# Side-chain swaps in a minibinder against a Bacteroidales Rhs protein

The target is the type IV secretion protein Rhs from Bacteroidales, or possibly one domain of it. Its binding site spans strands and loops that carry basic, polar and aromatic side chains.

Target sequence: MKRLLVAAILAMLSASLSQAQTITDSGYRTVGYISSDGTIQDSGYATIGHIRSDGTIQDRNYKTIGRLKSNGTVQDSGYRTAGHIRKDGTVLDSSYRTIGHVKEDGSVLDSSYRTIGHAKGIPLQWAALYFFFKL

Starting 78-residue binder: MSEEEADFEESMNQFIEDAKRLRERAEAQGASPEEVAAEIERLRRAFLRYILENYGDFIEENGISEEQLERRLREGLQ

Co-folded model of the target and the binder:
């Protein structure tokens, strides 16, 4: 009984402690982190923004700076379309031109398929938001 | 309605609204009707490619033709 309860508590604590995933440049140098709760940090662990579960995008002060819609549309704070993220990880600007790709293996590519970073373990839409949208 | 159907409908409606806003801004900046029509046509064709690619399975499963999509976009932009 006690050992099963302790094991369950340790498993839950371990799951909590493994939430932040690393974002790197093309050379695998750390440029930031995204936690499973949507908190975005720079390489020094300073919070720079948040992606809320409802798709609201916020700066470090929780001010809304954009939206990630369920259909993959990215909007700025004024509800203007900034671009689109396709289900396959293709990233488009507001004129539907391809600006990059996010692959399931975490590779982030520019429109010429050159690697510009890595976001392994990060949802495709969050990786696309981080690398391609300056809100 | 399903989540995919709702997302598809929102994508269609958002495009129509975005294109209308573009037209209004272009007209306010003095763009000719010919320039505005050309830009709207380019966007409509690009969007049609996007919607067919991003929602292809949904479109096929629901028997929606490309002609039906084009008519809806054209009517929405009238």
């Amino acid at each position: 009984m006690k050992r099963l309860l302790v094991a369950a508590i340790l498993a839950m604590l371990s799951a909590s402690l493994s939430q932040a995933q690393t974002i790197t440049d093309s050379g695998y140098r750390t440029v930031g982190y995204i936690s499973s709760d949507g908190t975005i940090q720079d390489s020094g662990y300073a919070t720079i923004g948040h992606i809320r579960s409802d798709g609201t995008i916020q700066d470090r002060n929780y001010k809304t700076i954009g939206r990630l819609k369920s259909n993959g549309t990215v909007q700025d704070s004024g509800y203007r379309t900034a671009g689109h993220i396709r289900k396959d990880g293709t990233v488009l600007d507001s004129s539907y031109r391809t600006i990059g790709h996010v692959k399931e293996d975490g590779s982030v590519l520019d429109s010429s398929y050159r690697t510009i970073g890595h976001a392994k373990g990060i949802p495709l839409q969050w990786a696309a938001l981080y690398f391609f949208f300056k809100l | 309605m399903s989540e995919e159907e709702a997302d598809f409908e929102e994508s269609m409606n958002q495009f129509i609204e975005d294109a209308k806003r573009l037209r209004e801004r272009a007209e306010a900046q003095g763009a000719s009707p010919e320039e505005v029509a050309a830009e709207i046509e380019r966007l409509r064709r690009a969007f049609l490619r996007y919607i067919l690619e991003n929602y292809g399975d949904f479109i096929e499963e629901n028997g929606i033709s490309e002609e039906q999509l084009e008519r809806r976009l054209r009517e929405g932009l009238q």

Binder helix 1 faces target Lys69, Ser70, Asn71 and Thr81, while helix 2 covers Arg86, Leu92, Ser95 and Tyr96. Both reach target Lys87. All target residues discussed here are numbered 69 or higher, and all binder residues lower.

Each design is compared with the parent sequence, meaning the best so far, and its swaps are carried forward only where stated. All structures and binding effects are computed, not measured, and may be mistaken.

## The two contact helices

Design 1 combines E10Y and A46L. Binder Glu10 forms a salt bridge with target Lys69, and Ala46 grazes Ser95 and Tyr96. The pair seems to hurt predicted binding severely. No reliable pose emerges, so lost charge pairing cannot be distinguished from added bulk as the cause.

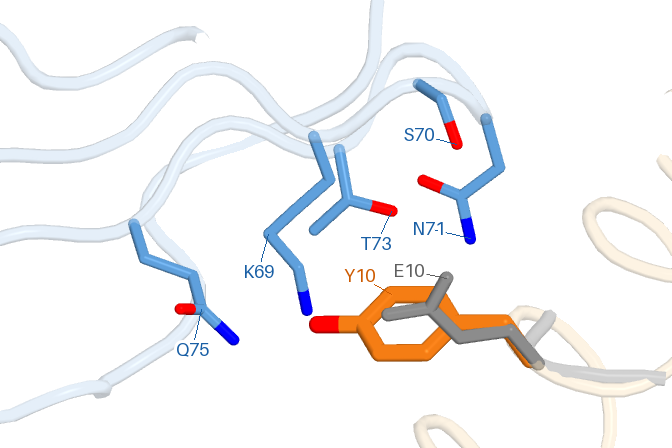
E10Y laid onto the parent pose, with the old side chain gray, the new one orange and target Lys69, Ser70 and Asn71 blue. Throughout, dashed lines are the polar contacts of just the one model drawn; a bond that most other predictions lack is treated as absent in the text.

Design 2 makes Q14D and R42K. Binder Gln14 only brushes target Lys69, Gln75 and Thr81, as Arg42 does Ser95. Predicted affinity increases, and both swaps enter the parent sequence. Asp14 forms a salt bridge with Lys69, while Lys42 has no stable contact. Binder Glu10 also packs against Lys69, and Leu43 and Ala46 against Tyr96. A second carboxylate beside the target lysine is the likely benefit, although neither swap is tested alone.

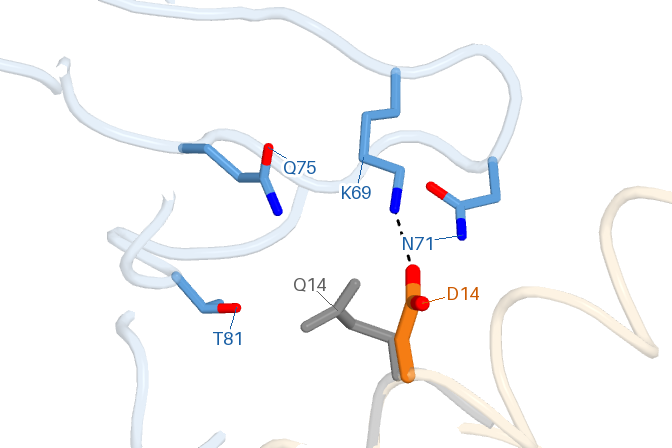
Q14D with target Lys69, Asn71, Gln75 and Thr81.

Design 3 carries D7A and Y55H. Binder Asp7 hydrogen-bonds to target Ser70 and rests against Asn71, while Tyr55 lies on Lys87. With these swaps, the modelled complex seems far more loosely bound. Its geometry is uncertain, but alanine's inability to form a side-chain hydrogen bond may contribute.

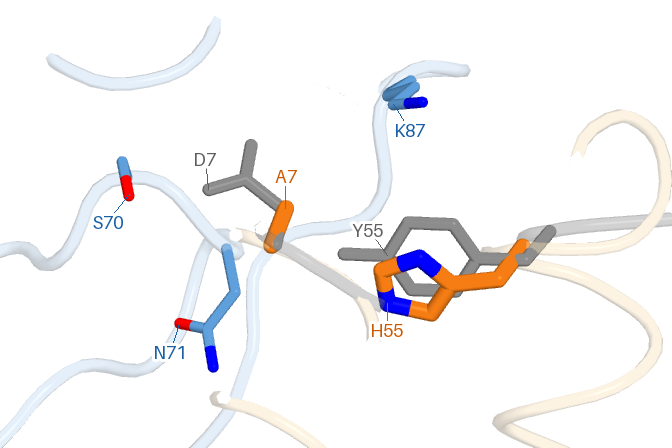
D7A and Y55H with target Ser70, Asn71 and Lys87.

Design 4 introduces S11A, Y50L and N54Q. Binder Ser11 hydrogen-bonds to target Asn71, and Tyr50 sits among His84, Arg86, Leu92 and Tyr96. Asn54 touches Arg86 and bonds to the Lys87 backbone. The variant is dropped, as it is predicted to bind much worse. No dependable pose remains, and the loss of either the serine hydroxyl or the broad aromatic ring could be responsible.

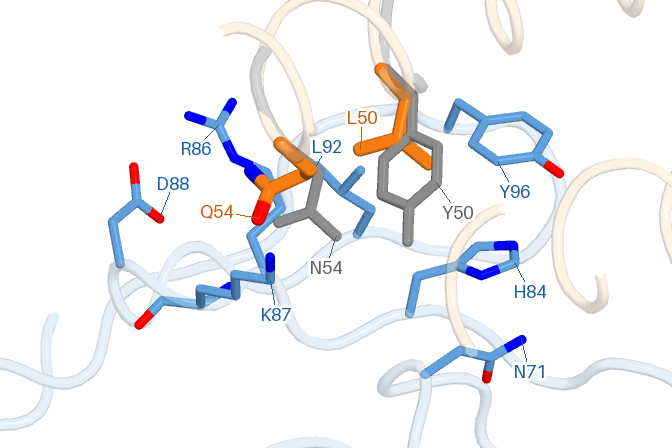
Y50L and N54Q laid onto the parent pose, with target Arg86, Lys87, Leu92 and Tyr96.

Design 5 combines E4W, L43Y and A46G. Binder Glu4 pairs with target Lys87, while Leu43 and Ala46 lie against Tyr96. The expected effect on binding is to weaken it greatly. The binder cannot be placed with confidence. Tyrosine may crowd the target loop, and glycine may destabilize helix 2.

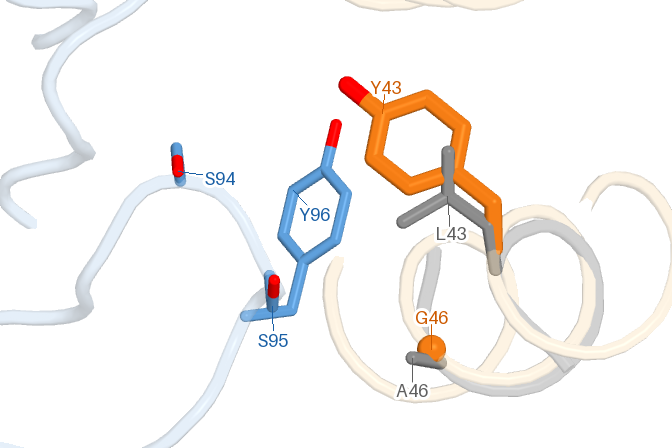
L43Y and A46G with target Ser94, Ser95 and Tyr96.

Design 6 makes E24R, Y50E and E67D. Of the original residues, only binder Tyr50 steadily engages the target, at His84, Arg86, Leu92 and Tyr96. The set seems to hurt computed binding badly. Glu50 forms a salt bridge with Arg86 and still touches Leu92 and Tyr96, but binder Glu4 and Glu53 lose their salt bridges and Leu43 leaves Tyr96. A new ion pair apparently cannot replace the tyrosine's fit.

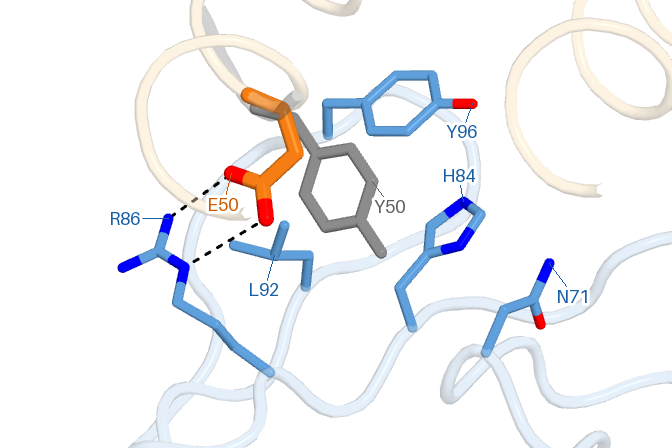
Y50E with target His84, Arg86, Leu92 and Tyr96.

## The contacts at target Thr81, Asn71 and Arg86

Design 7 pairs E10R with D18T. Binder Glu10 packs and forms a salt bridge with target Lys69, and Asp18 hydrogen-bonds to Thr81. Relative to the parent sequence, predicted affinity decreases sharply. There is no trustworthy pose, but arginine plausibly repels Lys69, and threonine may fall short of Thr81.

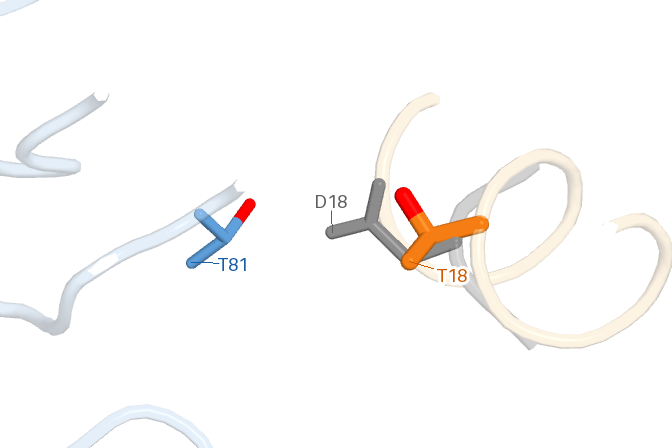
D18T laid onto the parent pose beside target Thr81.

Design 8 carries S11L, A46M and Y55E. Binder Ser11 bonds to target Asn71, Ala46 touches Tyr96, and Tyr55 leans on Lys87. The computed complex seems much less tightly bound, and its arrangement is unresolved. One candidate cause is leucine, which puts nonpolar bulk where a small hydroxyl meets the target's amide.

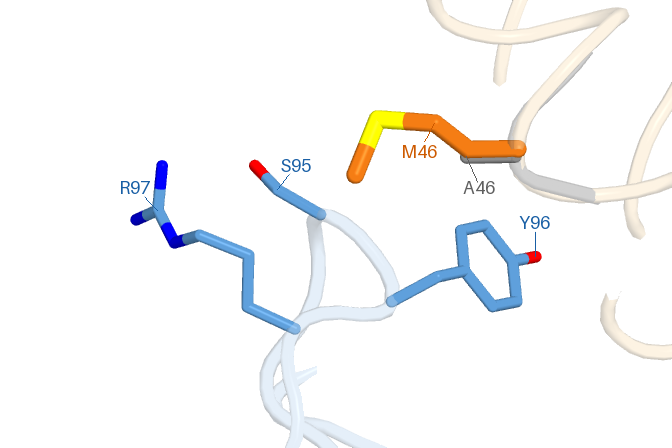
A46M laid onto the parent pose, with target Ser95, Tyr96 and Arg97.

Design 9 introduces E4W and D18A, at the binder's salt bridge to target Lys87 and its hydrogen bond to Thr81, respectively. This variant is set aside, with far worse predicted binding. No convincing pose is found. Neither new side chain can reproduce the old carboxylate's interaction, which may account for the loss.

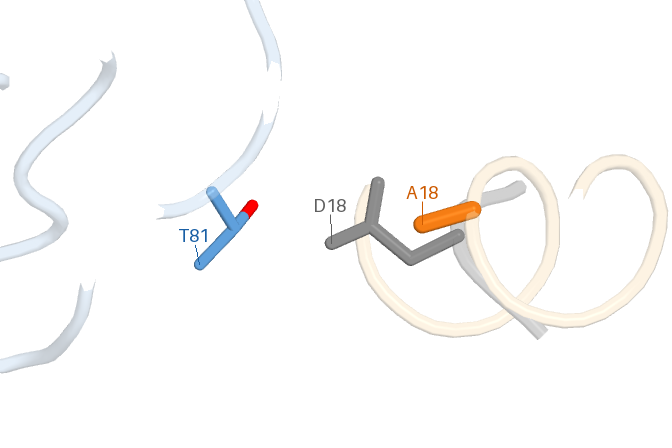
D18A laid onto the parent pose beside target Thr81.

Design 10 makes A26L and N54E. Binder Ala26 has no lasting target contact, whereas Asn54 touches Arg86 and bonds to the Lys87 backbone. What the pair does to predicted binding is strengthen it, and both swaps join the parent sequence. Glu54 keeps those contacts and adds a salt bridge with Arg86, the likeliest gain, since Leu26 stays off the target. Binder Arg21 also bonds to the Tyr79 backbone, while Glu4, Phe15 and Tyr50 lose their hold on Lys87, Tyr96 and His84, respectively.

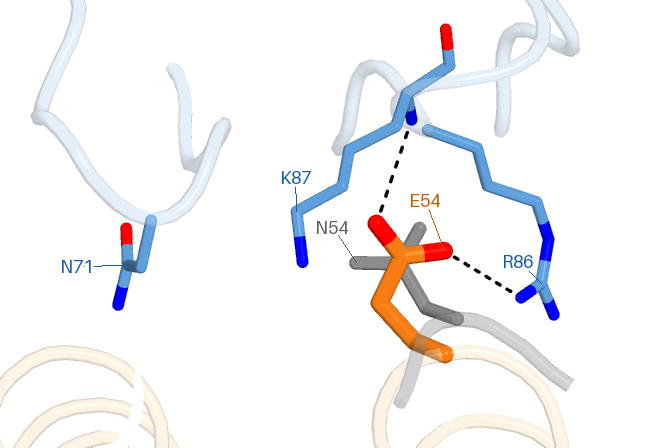
N54E with target Asn71, Arg86 and Lys87.

## The helix 1 face and the target's Ser95–Tyr96 loop

Design 11 combines D14L, R21Y and A46M. Binder Asp14 pairs with target Lys69 and now bonds to Asn71, Arg21 reaches the Tyr79 backbone, and Ala46 touches Tyr96. The modelled complex seems about as tightly bound, so the parent sequence stands.

The pose shifts, however. Leu14 meets target His84 and Arg86, Tyr21 bonds to Lys69 and rests on Tyr79, and Met46 touches Ser95. Binder Asp7 leaves Ser70 and Asn71 for Arg86, which Ser11 also reaches, and Glu10 pairs with Lys87. These new partnerships appear to offset the old ones.

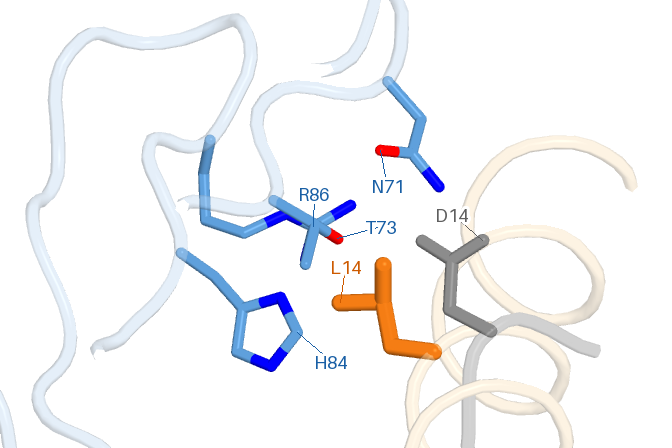
D14L with the old binder laid onto the new pose, near target Asn71, Thr73, His84 and Arg86.

Design 12 carries D7Y and L43V. Binder Asp7 bonds to target Ser70 and touches Asn71, and Leu43 covers Ser95 and Tyr96. The swaps seem very harmful to predicted binding. Tyr7 keeps the packing without the hydrogen bond, and the shorter Val43 loses steady contact. Either loss may outweigh the contacts that binder Glu4 and Phe15 recover.

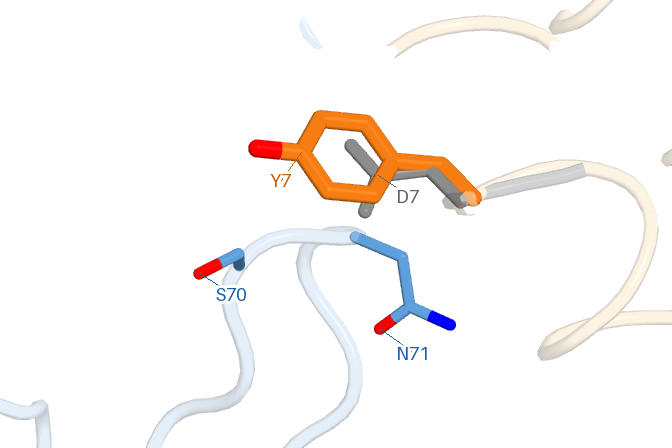
D7Y with target Ser70 and Asn71.

Design 13 makes E10L, E54G and Y55K. Binder Glu10 pairs with target Lys69, Glu54 holds Arg86 and the Lys87 backbone, and Tyr55 now only skims Asn71 and Lys87. Predicted affinity is roughly maintained, and the swaps are not adopted. Leu10 rests on Asn71, Gly54 scarcely reaches Arg86, and Lys55 puts a positive charge near Lys87. New contacts from binder Asp14 to Thr73 and from Tyr50 to His84 may compensate, so neither lost salt bridge looks indispensable.

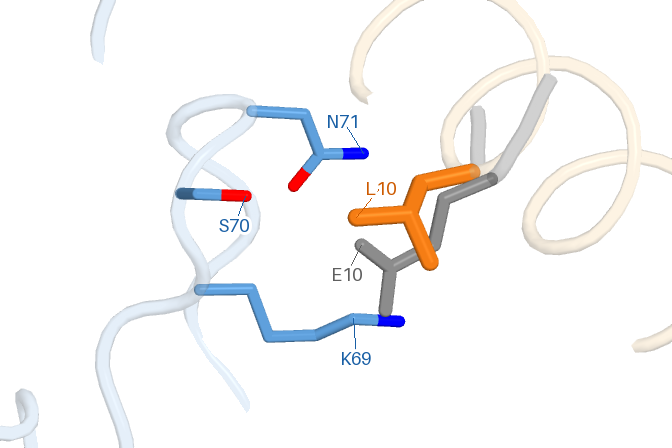
E10L with target Lys69, Ser70 and Asn71.

Design 14 introduces D7E and L43A, where binder Asp7 bonds to target Ser70 and Leu43 lies across Ser95 and Tyr96. The modelled complex seems more loosely bound. Glu7 still packs against Ser70 and Asn71 but trades the hydrogen bond for a salt bridge with Lys87, and Ala43 makes no stable contact. Side-chain length probably matters at one or both positions.

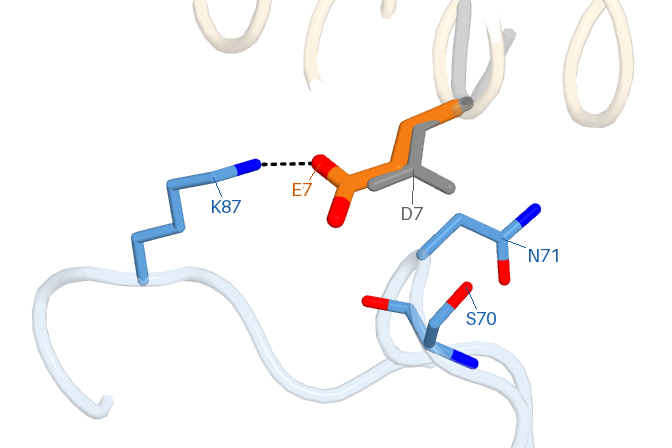
D7E with target Ser70, Asn71 and Lys87.

Design 15 pairs D18T with Y55E. Binder Asp18 bonds to target Thr81, while Tyr55 has only glancing contact with Asn71 and Lys87. The variant is dropped for much weaker predicted binding. It has no well-defined pose, but Asp18 is the stronger suspect, because position 55 accepts lysine in design 13.

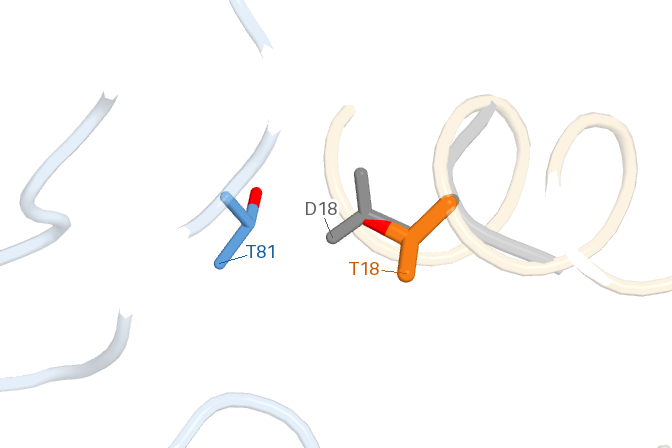
D18T superimposed on the parent pose, with target Thr81.

Design 16 combines F15R and L43R. Binder Phe15 lightly touches target Tyr96, and Leu43 packs against Ser95 and Tyr96. The computed effect on binding is a large weakening, with no reliable placement of the binder. Arginines are probably costly to bury beside the aromatic ring, and may also disturb packing between the binder's helices.

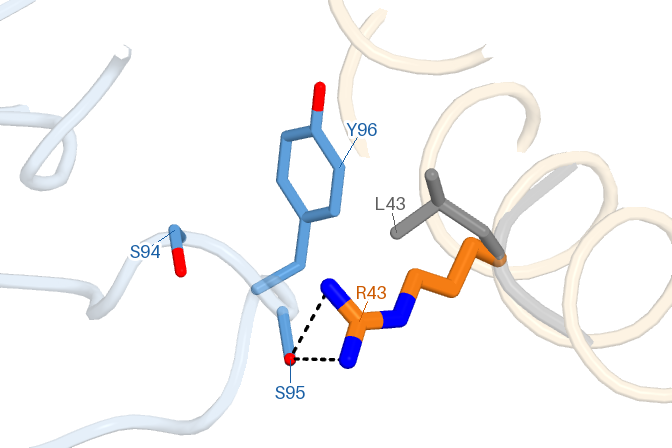
L43R with target Ser94, Ser95 and Tyr96.

## The target's Leu92 patch, Tyr79 rim and polar strands

Design 17 makes D7K and Y50W. Binder Asp7 bonds to target Ser70, and Tyr50 nestles against Arg86, Leu92 and Tyr96. The pair seems to hurt predicted binding greatly. Both new residues keep their packing partners, and binder Glu4, Glu10 and Glu54 gain contacts, but the Ser70 hydrogen bond disappears. The contacts explain the size of the drop poorly, though a positive charge near this basic surface or an ill-fitting larger ring could contribute.

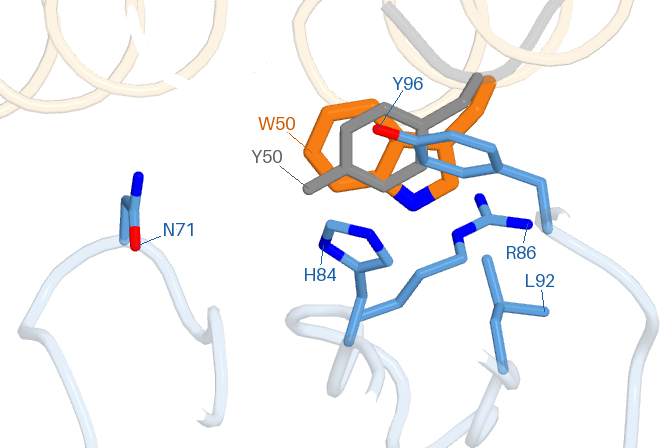
Y50W with target His84, Arg86, Leu92 and Tyr96.

Design 18 carries R21D, L52R and E61A. Binder Arg21 bonds to the backbone of target Tyr79, while Leu52 and Glu61 have no persistent target contact. Predicted affinity increases, and all three swaps pass into the parent sequence. None of the new residues steadily touches the target, but binder Glu10 gains packing with Asn71, and Asp14 packs and hydrogen-bonds with Thr73. The benefit appears indirect, perhaps through better seating of helix 1, and cannot be assigned to one swap.

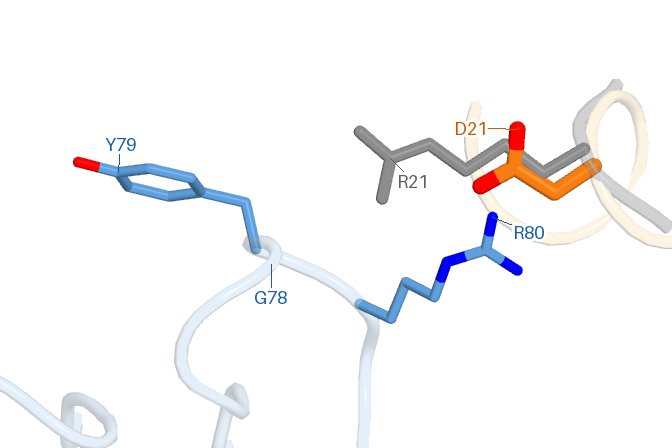
R21D with target Gly78, Tyr79 and Arg80.

Design 19 introduces D7H and D14H. Binder Asp7 bonds to target Ser70, while Asp14 pairs with Lys69 and bonds to Asn71 and Thr73. The modelled complex seems far more loosely bound and has no dependable pose. The larger, mostly neutral histidines presumably cannot sustain this polar network.

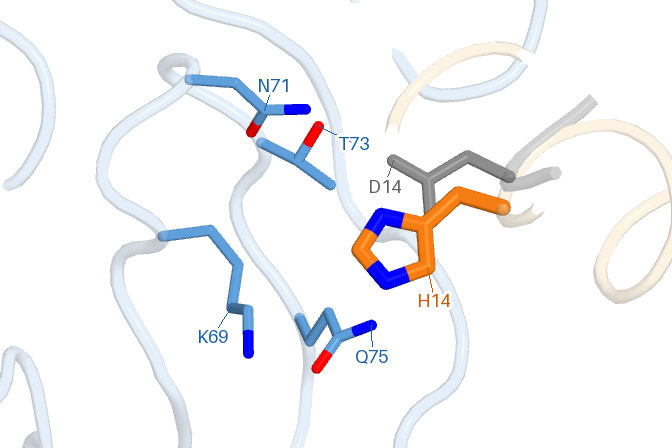
D14H with target Lys69, Asn71, Thr73 and Gln75.

## The whole interface

The best design overall is design 18, which carries Q14D, R21D, A26L, R42K, L52R, N54E and E61A. It is predicted to bind far better than the starting binder, and its interface is modelled with confidence.

Final binder sequence: MSEEEADFEESMNDFIEDAKDLRERLEAQGASPEEVAAEIEKLRRAFLRYIREEYGDFIEANGISEEQLERRLREGLQ

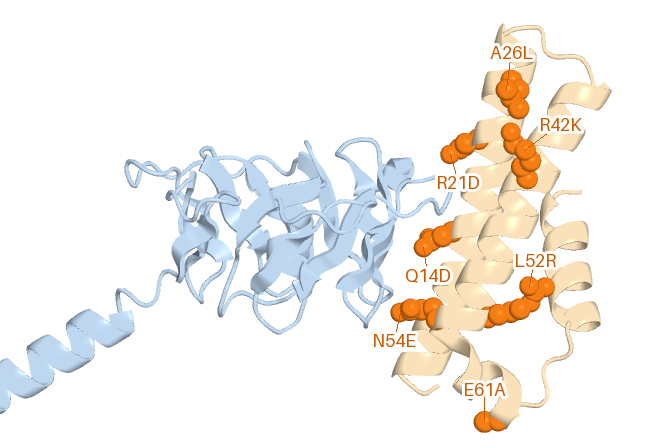
The final complex, with the target pale blue, the binder pale orange and side chains that differ from the start as orange spheres.

The predictions favor an acidic, hydrogen-bonding face on binder helix 1. Asp7 meets target Ser70, Ser11 meets Asn71, Asp18 meets Thr81, and Glu10 and Asp14 share Lys69, with Asp14 also bonding to Asn71 and Thr73. On helix 2, they favor nonpolar packing by Leu43, Ala46 and Phe47 around target Tyr96, with Tyr50 spanning Arg86, Leu92 and Tyr96. Next to this patch, binder Glu53 and Glu54 pair with Arg86, and Glu54 also engages Lys87.

Binder positions 10, 14, 46, 54 and 55 can change in some combinations without predicted loss, apparently because other contacts rearrange. The predictions argue against replacing Asp7, Ser11, Asp18 or Tyr50, and against shortening, enlarging or charging Leu43. Every design that alters one of these residues fares worse, although each also carries other swaps, so their individual importance remains an inference.